The target was holo-[acyl-carrier-protein] synthase from Actinomycetes.

Target sequence: MAIRVGVDVVHISRMRRLLDQQPGLRTELFTSGERRTCGERRNGVGRLAARFAAKEAVLKAFGTGIGPRMRWIDVEIVTGALGRPSVQLYGEVAAVSARRGTQEIDVSLSHTGDVAVANAVVVTSPPDRPGEEEPSCCSS

Starting nanobody, numbered sequentially rather than by an antibody scheme: EVQLVESGGGLVQAGESLRLSCAASGSTLPINTMGWYRQPPGKQREGVAAITSGGLKAYAESVKGRFAISKANAKNTVYLQMNSLRPEDTAVYYCKVRIGRRSYWGQGTQVTVSS

In silico complex, binder last:
């Protein structure tokens, strides 16, 4: 069993400028569920920035960063009961997670002033033969 | 000995729903991961969805938003709720569980979606 950690910090003002200047970036970085949860109004950019920091933190904990064939929407921060965040994975990120034998991902997010921050903890229990034991939904 | 019992497959029309179940028995060790794979006609087996002991869920892009994986820990059972089915979802669906470092496969259940 191994534990990996990641952290990321995002300037909210920079996120706001990028989202304002680049049509389509909001849909490239965030799922429809994340956009719905964070809101479409100006005051929602801090929540979006924190979620982007969480995606970065998860990928840093995997040791990959955003890689080929990975998309930012392959990591979804889902808001559960009482506002607690959880993670769902798709596509190539799900494949990396499966190859690592990932058992749990936990994230914590916050923002204040111009700063959004997130931490991620990834717990793995690798199989004997990673390629044979991975779900192919997650594209080894 | 670990045994997997799959159920819930069948023939349905496009747009309908099915719910697959897979119950695992015969192990004293905790199940690390439970999941579903499928093999469409003439194609390679591909992953559909998985859920880990920690509750982490993963999905293939092709089923995102339509399929939902869940589990009942007391029964060592994994479920796949398949909504808005399409002819492209036609396949033999296999349950897979990982216990410790070993994986176990079900015999498969046919899902056929007609247009």
């Amino acid at each position: 069993m191994a534990i990996r950690v990641g952290v990321d910090v995002v300037h909210i003002s920079r996120m706001r400028r990028l989202l304002d200047q680049q049509p389509g970036l909001r849909t490239e970085l965030f799922t429809s569920g994340e956009r719905r949860t964070c809101g479409e109004r100006r005051n929602g950019v801090g929540r979006l920035a924190a979620r982007f920091a969480a995606k970065e933190a998860v990928l840093k904990a995997f040791g990959t960063g955003i890689g080929p064939r990975m998309r930012w929407i392959d990591v979804e921060i889902v808001t559960g009961a009482l506002g607690r965040p959880s993670v769902q994975l798709y596509g190539e990120v799900a494949a990396v997670s499966a190859r690592r034998g990932t058992q749990e991902i936990d994230v914590s997010l916050s923002h204040t002033g111009d700063v959004a921050v997130a931490n991620a903890v990834v717990v793995t229990s690798p199989p004997d033969r990673p390629g044979e034991e991975e779900p192919s939904c997650c594209s080894s | 000995e670990v045994q997997l019992v799959e159920s819930g497959g069948g023939l349905v029309q496009a747009g309908e729903s099915l719910r697959l179940s897979c119950a695992a028995s015969g192990s004293t060790l905790p199940i690390n991961t439970m999941g579903w794979y499928r093999q469409p006609p003439g194609k390679q087996r591909e992953g559909v969805a998985a859920i880990t002991s920690g509750g982490l869920k993963a999905y293939a892009e092709s089923v995102k938003g339509r399929f939902a994986i869940s589990k009942a820990n007391a029964k060592n059972t994994v479920y796949l709720q398949m909504n808005s089915l399409r002819p492209e979802d036609t396949a033999v669906y296999y349950c897979k569980v990982r216990i410790g470092r070993r994986s176990y496969w079900g015999q498969g259940t046919q899902v056929t979606v007609s247009s």

Nothing here was measured experimentally; all structures and effects on binding are computational predictions.

## Candidate 1

Substituting L to W at position 56 and Y to W at position 59, both in CDR2, gave a design that scored far below the start. L56 had rested against target L89, T102 and I105, while Y59 lay against target Y90. The variant could not be placed reliably, perhaps because two indole rings were too bulky. The starting sequence remained the working design.

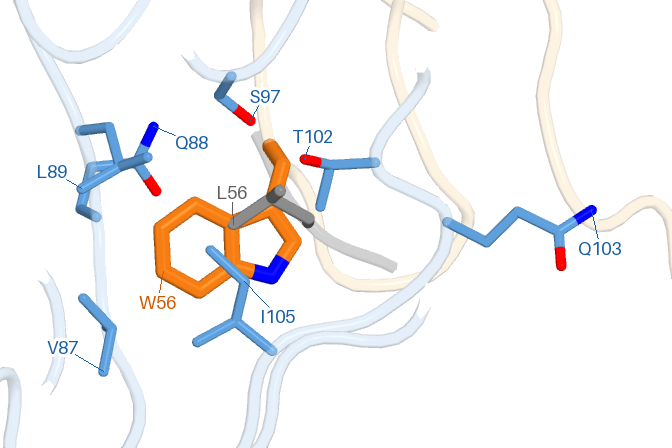
L to W at position 56 near target L89, T102 and I105, with the old side chain gray, the new one orange and target residues blue. In every panel, a dashed line is a polar contact in that particular model; the text follows the consensus of the predictions, so the two can differ.

## Candidate 2

With S to G at position 53 and G to R at position 54, the candidate scored about level with the working design and was not kept. Both CDR2 positions lost their hydrogen bonds to target Q103. In exchange, R54 formed a salt bridge with target E104, and binder K64 bonded to the backbone of target I73. The gains and losses may have cancelled.

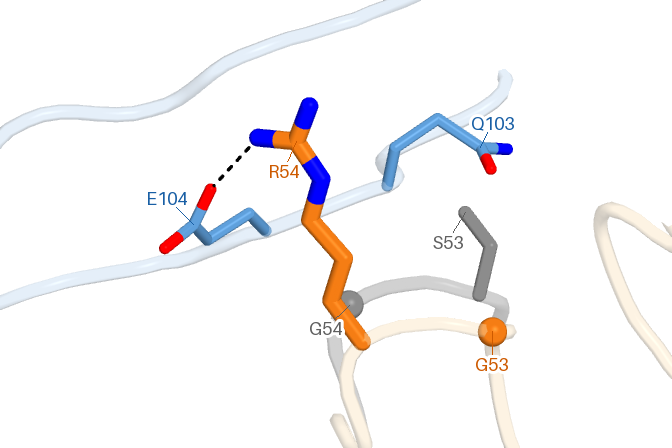
S to G at position 53 and G to R at position 54, beside target Q103 and E104.

## Candidate 3

T to N at position 52 and K to I at position 57 together scored far below the working design. These CDR2 residues had hydrogen-bonded to the backbones of target Q103 and L89, respectively. No dependable binding mode emerged, so neither substitution could be singled out.

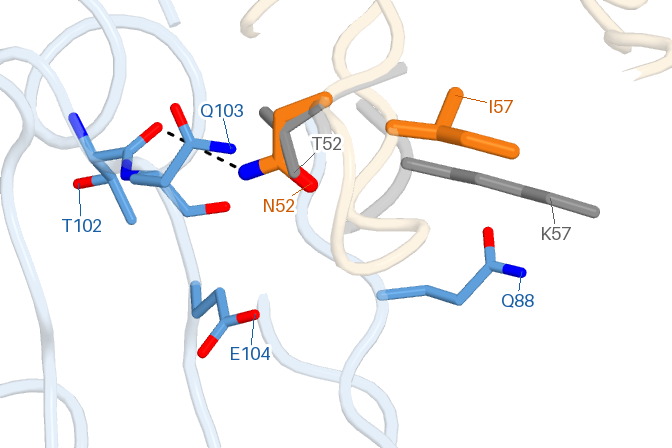
T to N at position 52 and K to I at position 57, with target Q88, Q103 and E104.

## Candidate 4

This candidate combined L to Y at position 56 with R to G at position 98 and scored far below the working design. Its placement was uncertain. Tyrosine may have brought an unsatisfied hydroxyl near target L89 and I105, while glycine removed a CDR3 side chain that had bonded to the backbone of target S125.

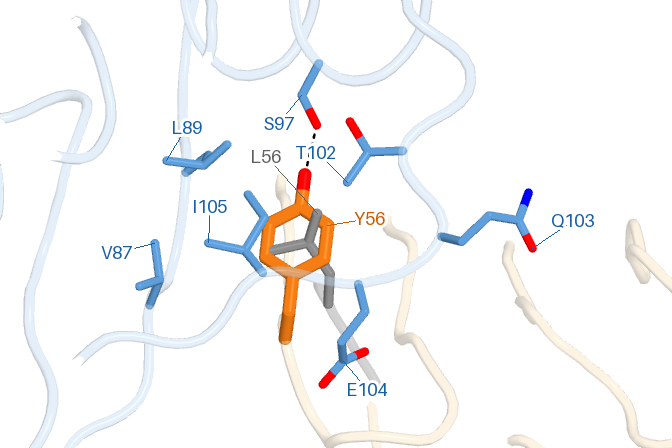
L to Y at position 56 among target V87, L89, T102 and I105.

## Candidate 5

In CDR3, R to V at position 101 plus S to G at position 103 scored far below the working design. R101 had made a salt bridge with target D128, whereas binder S103 had no lasting contact. Losing that charge pair was a plausible cause, although the new complex was too uncertain to check.

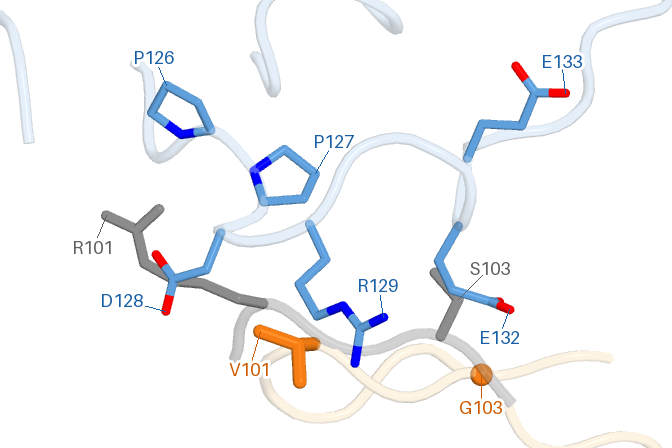
R to V at position 101 and S to G at position 103, near target D128 and E133.

## Candidate 6

The same sites received R to I at position 101 and S to N at position 103, and the result scored far below the working design. Again there was no trustworthy pose. Isoleucine, like valine, cannot pair with the charge of target D128, which suggested a role for the arginine without isolating it.

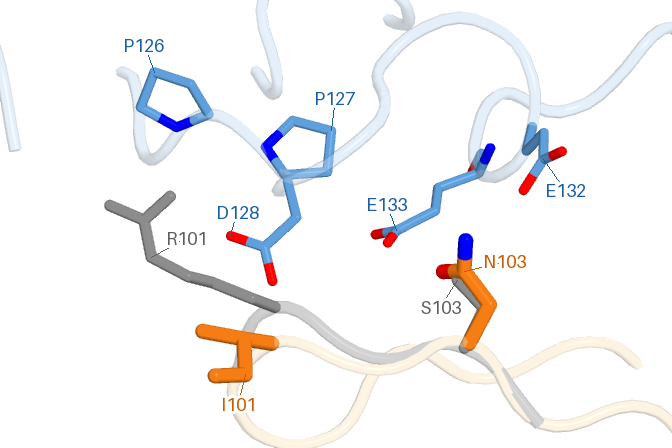
R to I at position 101 and S to N at position 103, overlaid on the earlier pose near target D128 and E133.

## Candidate 7

Pairing T to V at position 33, in CDR1, with G to R at position 54 put the score far below the working design's. T33 had only grazed target Q103, while G54 had shared a backbone hydrogen bond with it. The variant found no convincing placement. Since R54 was tolerated in candidate 2, either the valine was costly or the arginine needed a flexible glycine beside it, as far as could be inferred.

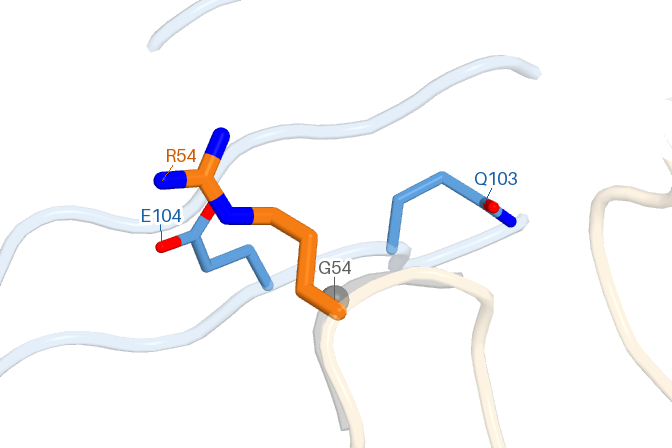
G to R at position 54, superimposed on the earlier pose beside target Q103 and E104.

## Candidate 8

T to S at position 52 and L to F at position 56 scored far above the working design, and this candidate replaced it. F56 kept leucine's contacts with target L89, T102 and I105 and also reached V87 and E104. Where T52 had engaged target Q103, S52 touched and hydrogen-bonded to target E104.

The nanobody shifted as well. Its S53 and G54 traded hydrogen bonds with target Q103 for bonds with E104, K57 added a backbone bond to target V87, and T33 settled against target Q103, while R98 left target P127. A flat, nonpolar ring probably covered the hydrophobic patch better, and the smaller serine may have allowed the shift, but the two substitutions arrived together.

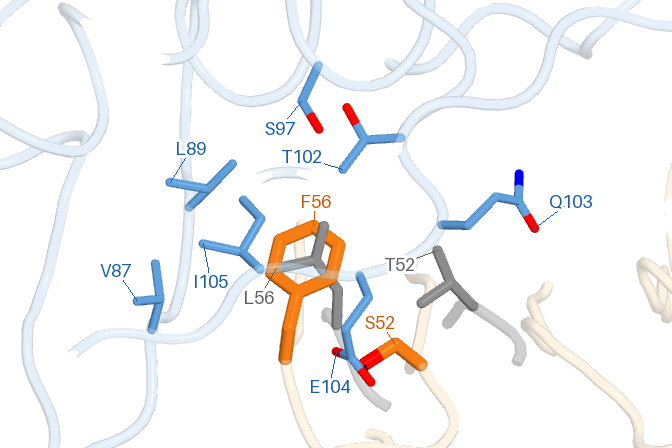
T to S at position 52 and L to F at position 56, with target V87, L89, E104 and I105.

## Candidate 9

Next came Y to P at position 59 and G to N at position 100, which scored far below the working design. Y59 had touched target Y90 and made a backbone hydrogen bond with target L89; G100, in CDR3, had no stable partner. Proline lacks an amide hydrogen and could have disrupted the pairing with the target strand, though no reliable structure showed this.

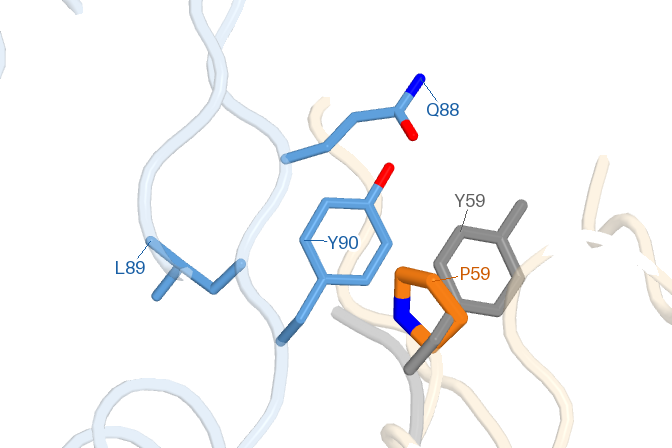
Y to P at position 59, placed on the earlier pose by target Q88, L89 and Y90.

## Candidate 10

Carrying A to I at position 50 and S to N at position 53, this candidate scored above the working design and took its place. Neither residue at position 50 held a steady contact with the target in this pose, and N53 only brushed target E104, to which S53 had hydrogen-bonded. Farther away, binder R101 regained its salt bridge with target D128. The contacts at the two CDR2 sites did not explain the gain.

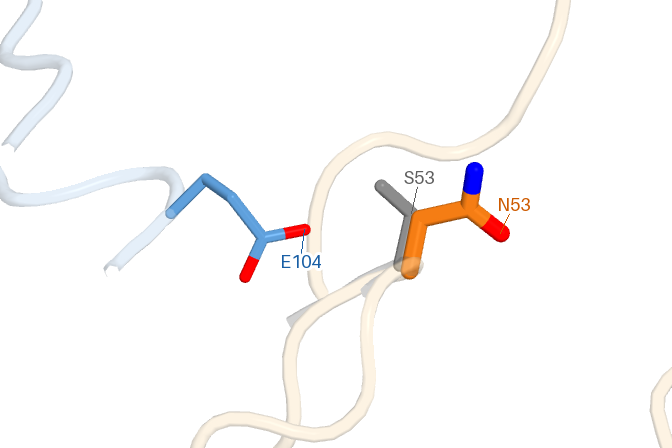
S to N at position 53 beside target E104.

## Candidate 11

A variant with S to T at position 52 and K to I at position 57 scored far below the working design. T52 kept the hydrogen bond to target E104 but no longer nestled against it. I57 preserved lysine's backbone bonds to target V87 and L89 and its contact with Q88.

Elsewhere, binder W105 reached target E133, but T33 and R101 lost packing against target Q103 and D128, and R98 lost its bond to target P126. Two beta-branched side chains may have nudged CDR2 enough to unsettle the other loops.

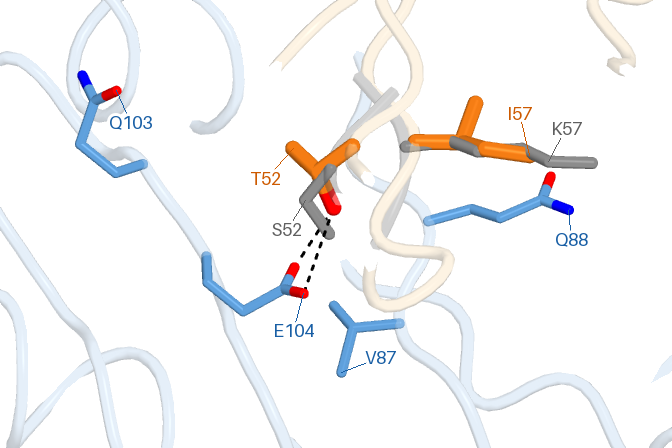
S to T at position 52 and K to I at position 57, with target V87, Q88 and E104.

## Candidate 12

After Y to M at position 59 and S to H at position 103, the score fell below the working design's. M59 retained the backbone bond to target L89 and the contact with Y90, and added Q88. Binder S103 had by now been hydrogen-bonding to target E133, whereas H103 merely skimmed target E134. R98 also slipped off target Q103, so the cost may have lain in CDR3.

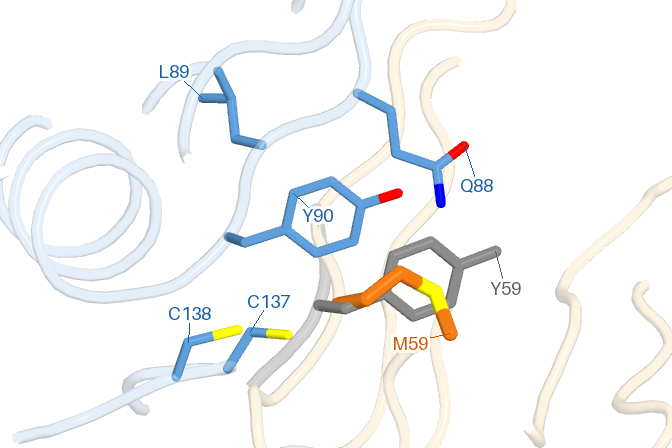
Y to M at position 59 near target Q88, L89 and Y90.

## Candidate 13

N to P at position 32, in CDR1, and A to Q at position 58, in CDR2, scored below the working design. Alanine had scarcely reached target L89 and A94; glutamine pressed against both and hydrogen-bonded to target S97 and the A94 backbone. Position 32 stayed at the fringe of target Q103, which R98 stopped touching. Proline's rigidity or the cost of burying a polar amide may have outweighed the new contacts.

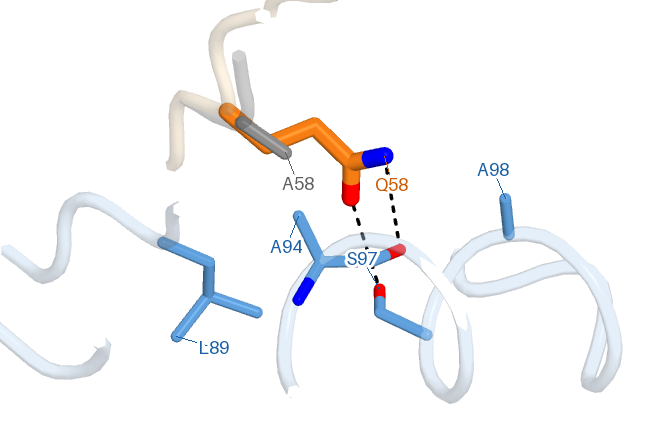
A to Q at position 58 beside target L89, A94 and S97.

## Candidate 14

Combining T to V at position 33 with F to L at position 56 produced a score below the working design's. V33 still lay against target Q103, and L56 kept the ring's partners except target T102. Binder N32 and A58 gained packing, but E61 lost its bond to target G91 and R98 its contact with target Q103. This fitted a preference for phenylalanine, although valine could also have contributed.

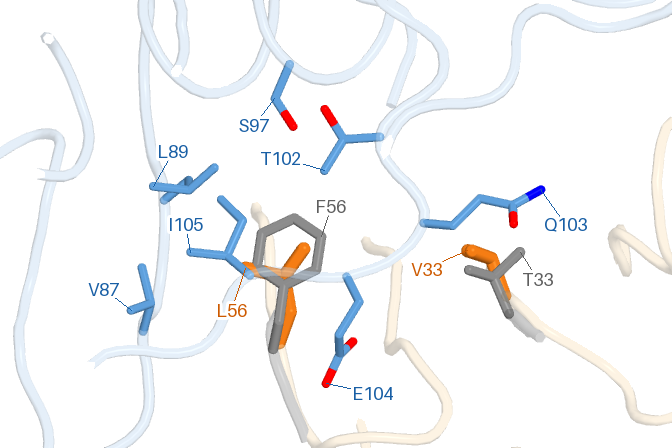
T to V at position 33 and F to L at position 56, with target L89, T102, Q103 and I105.

## Candidate 15

With T to N at position 33 and S to D at position 52, the candidate scored far below the working design. T33 had touched target Q103, and S52 had bonded to target E104. Aspartate would be expected to repel that glutamate, but the variant's position could not be established.

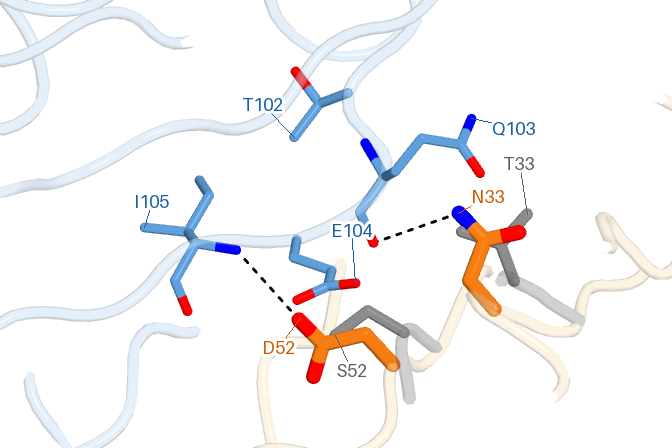
T to N at position 33 and S to D at position 52, near target Q103 and E104.

## Candidate 16

S to N at position 52 and N to Q at position 53 scored far below the working design. S52 had fitted closely against target E104, with N53 at its edge. No credible pose was found. Longer amides may have crowded this turn, consistent with N52 in candidate 3.

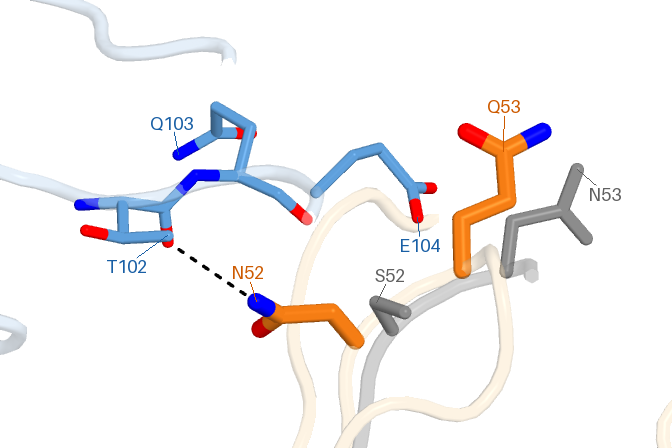
S to N at position 52 and N to Q at position 53, beside target T102, Q103 and E104.

## What the predictions favored

The best design was candidate 10, which scored far above the start and had a confidently predicted interface. It carried A to I at position 50, T to S at position 52, S to N at position 53 and L to F at position 56.

Final sequence: EVQLVESGGGLVQAGESLRLSCAASGSTLPINTMGWYRQPPGKQREGVAIISNGGFKAYAESVKGRFAISKANAKNTVYLQMNSLRPEDTAVYYCKVRIGRRSYWGQGTQVTVSS

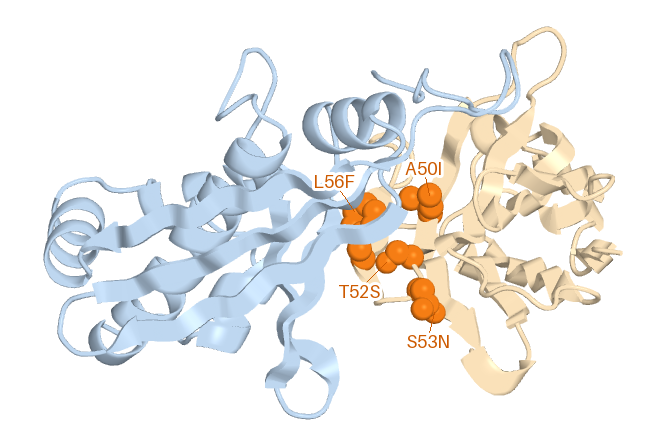
The final complex, with the target pale blue, the binder pale orange and side chains that differ from the start as orange spheres.

Because substitutions came in pairs, preferences at single positions are inferences. The predictions favored an interface built on CDR2: phenylalanine at 56 over target V87, L89, T102 and I105, a small hydroxyl side chain at 52 facing target E104, and the backbones of K57 and Y59 paired with the target's V87 to L89 strand. I50 and N53 helped jointly, for unclear reasons. Around this core, T33 met target Q103, framework E61 paired with target R71, and CDR3 offered R98, R101 and S103 to the acidic target residues D128 and E133.

The predictions disfavored variants with tryptophan or tyrosine at 56, larger or acidic residues at 52, isoleucine at 57, proline at 59, replacements for T33, or loss of the arginine at 98 or 101. Extra contacts alone did not ensure better predicted binding.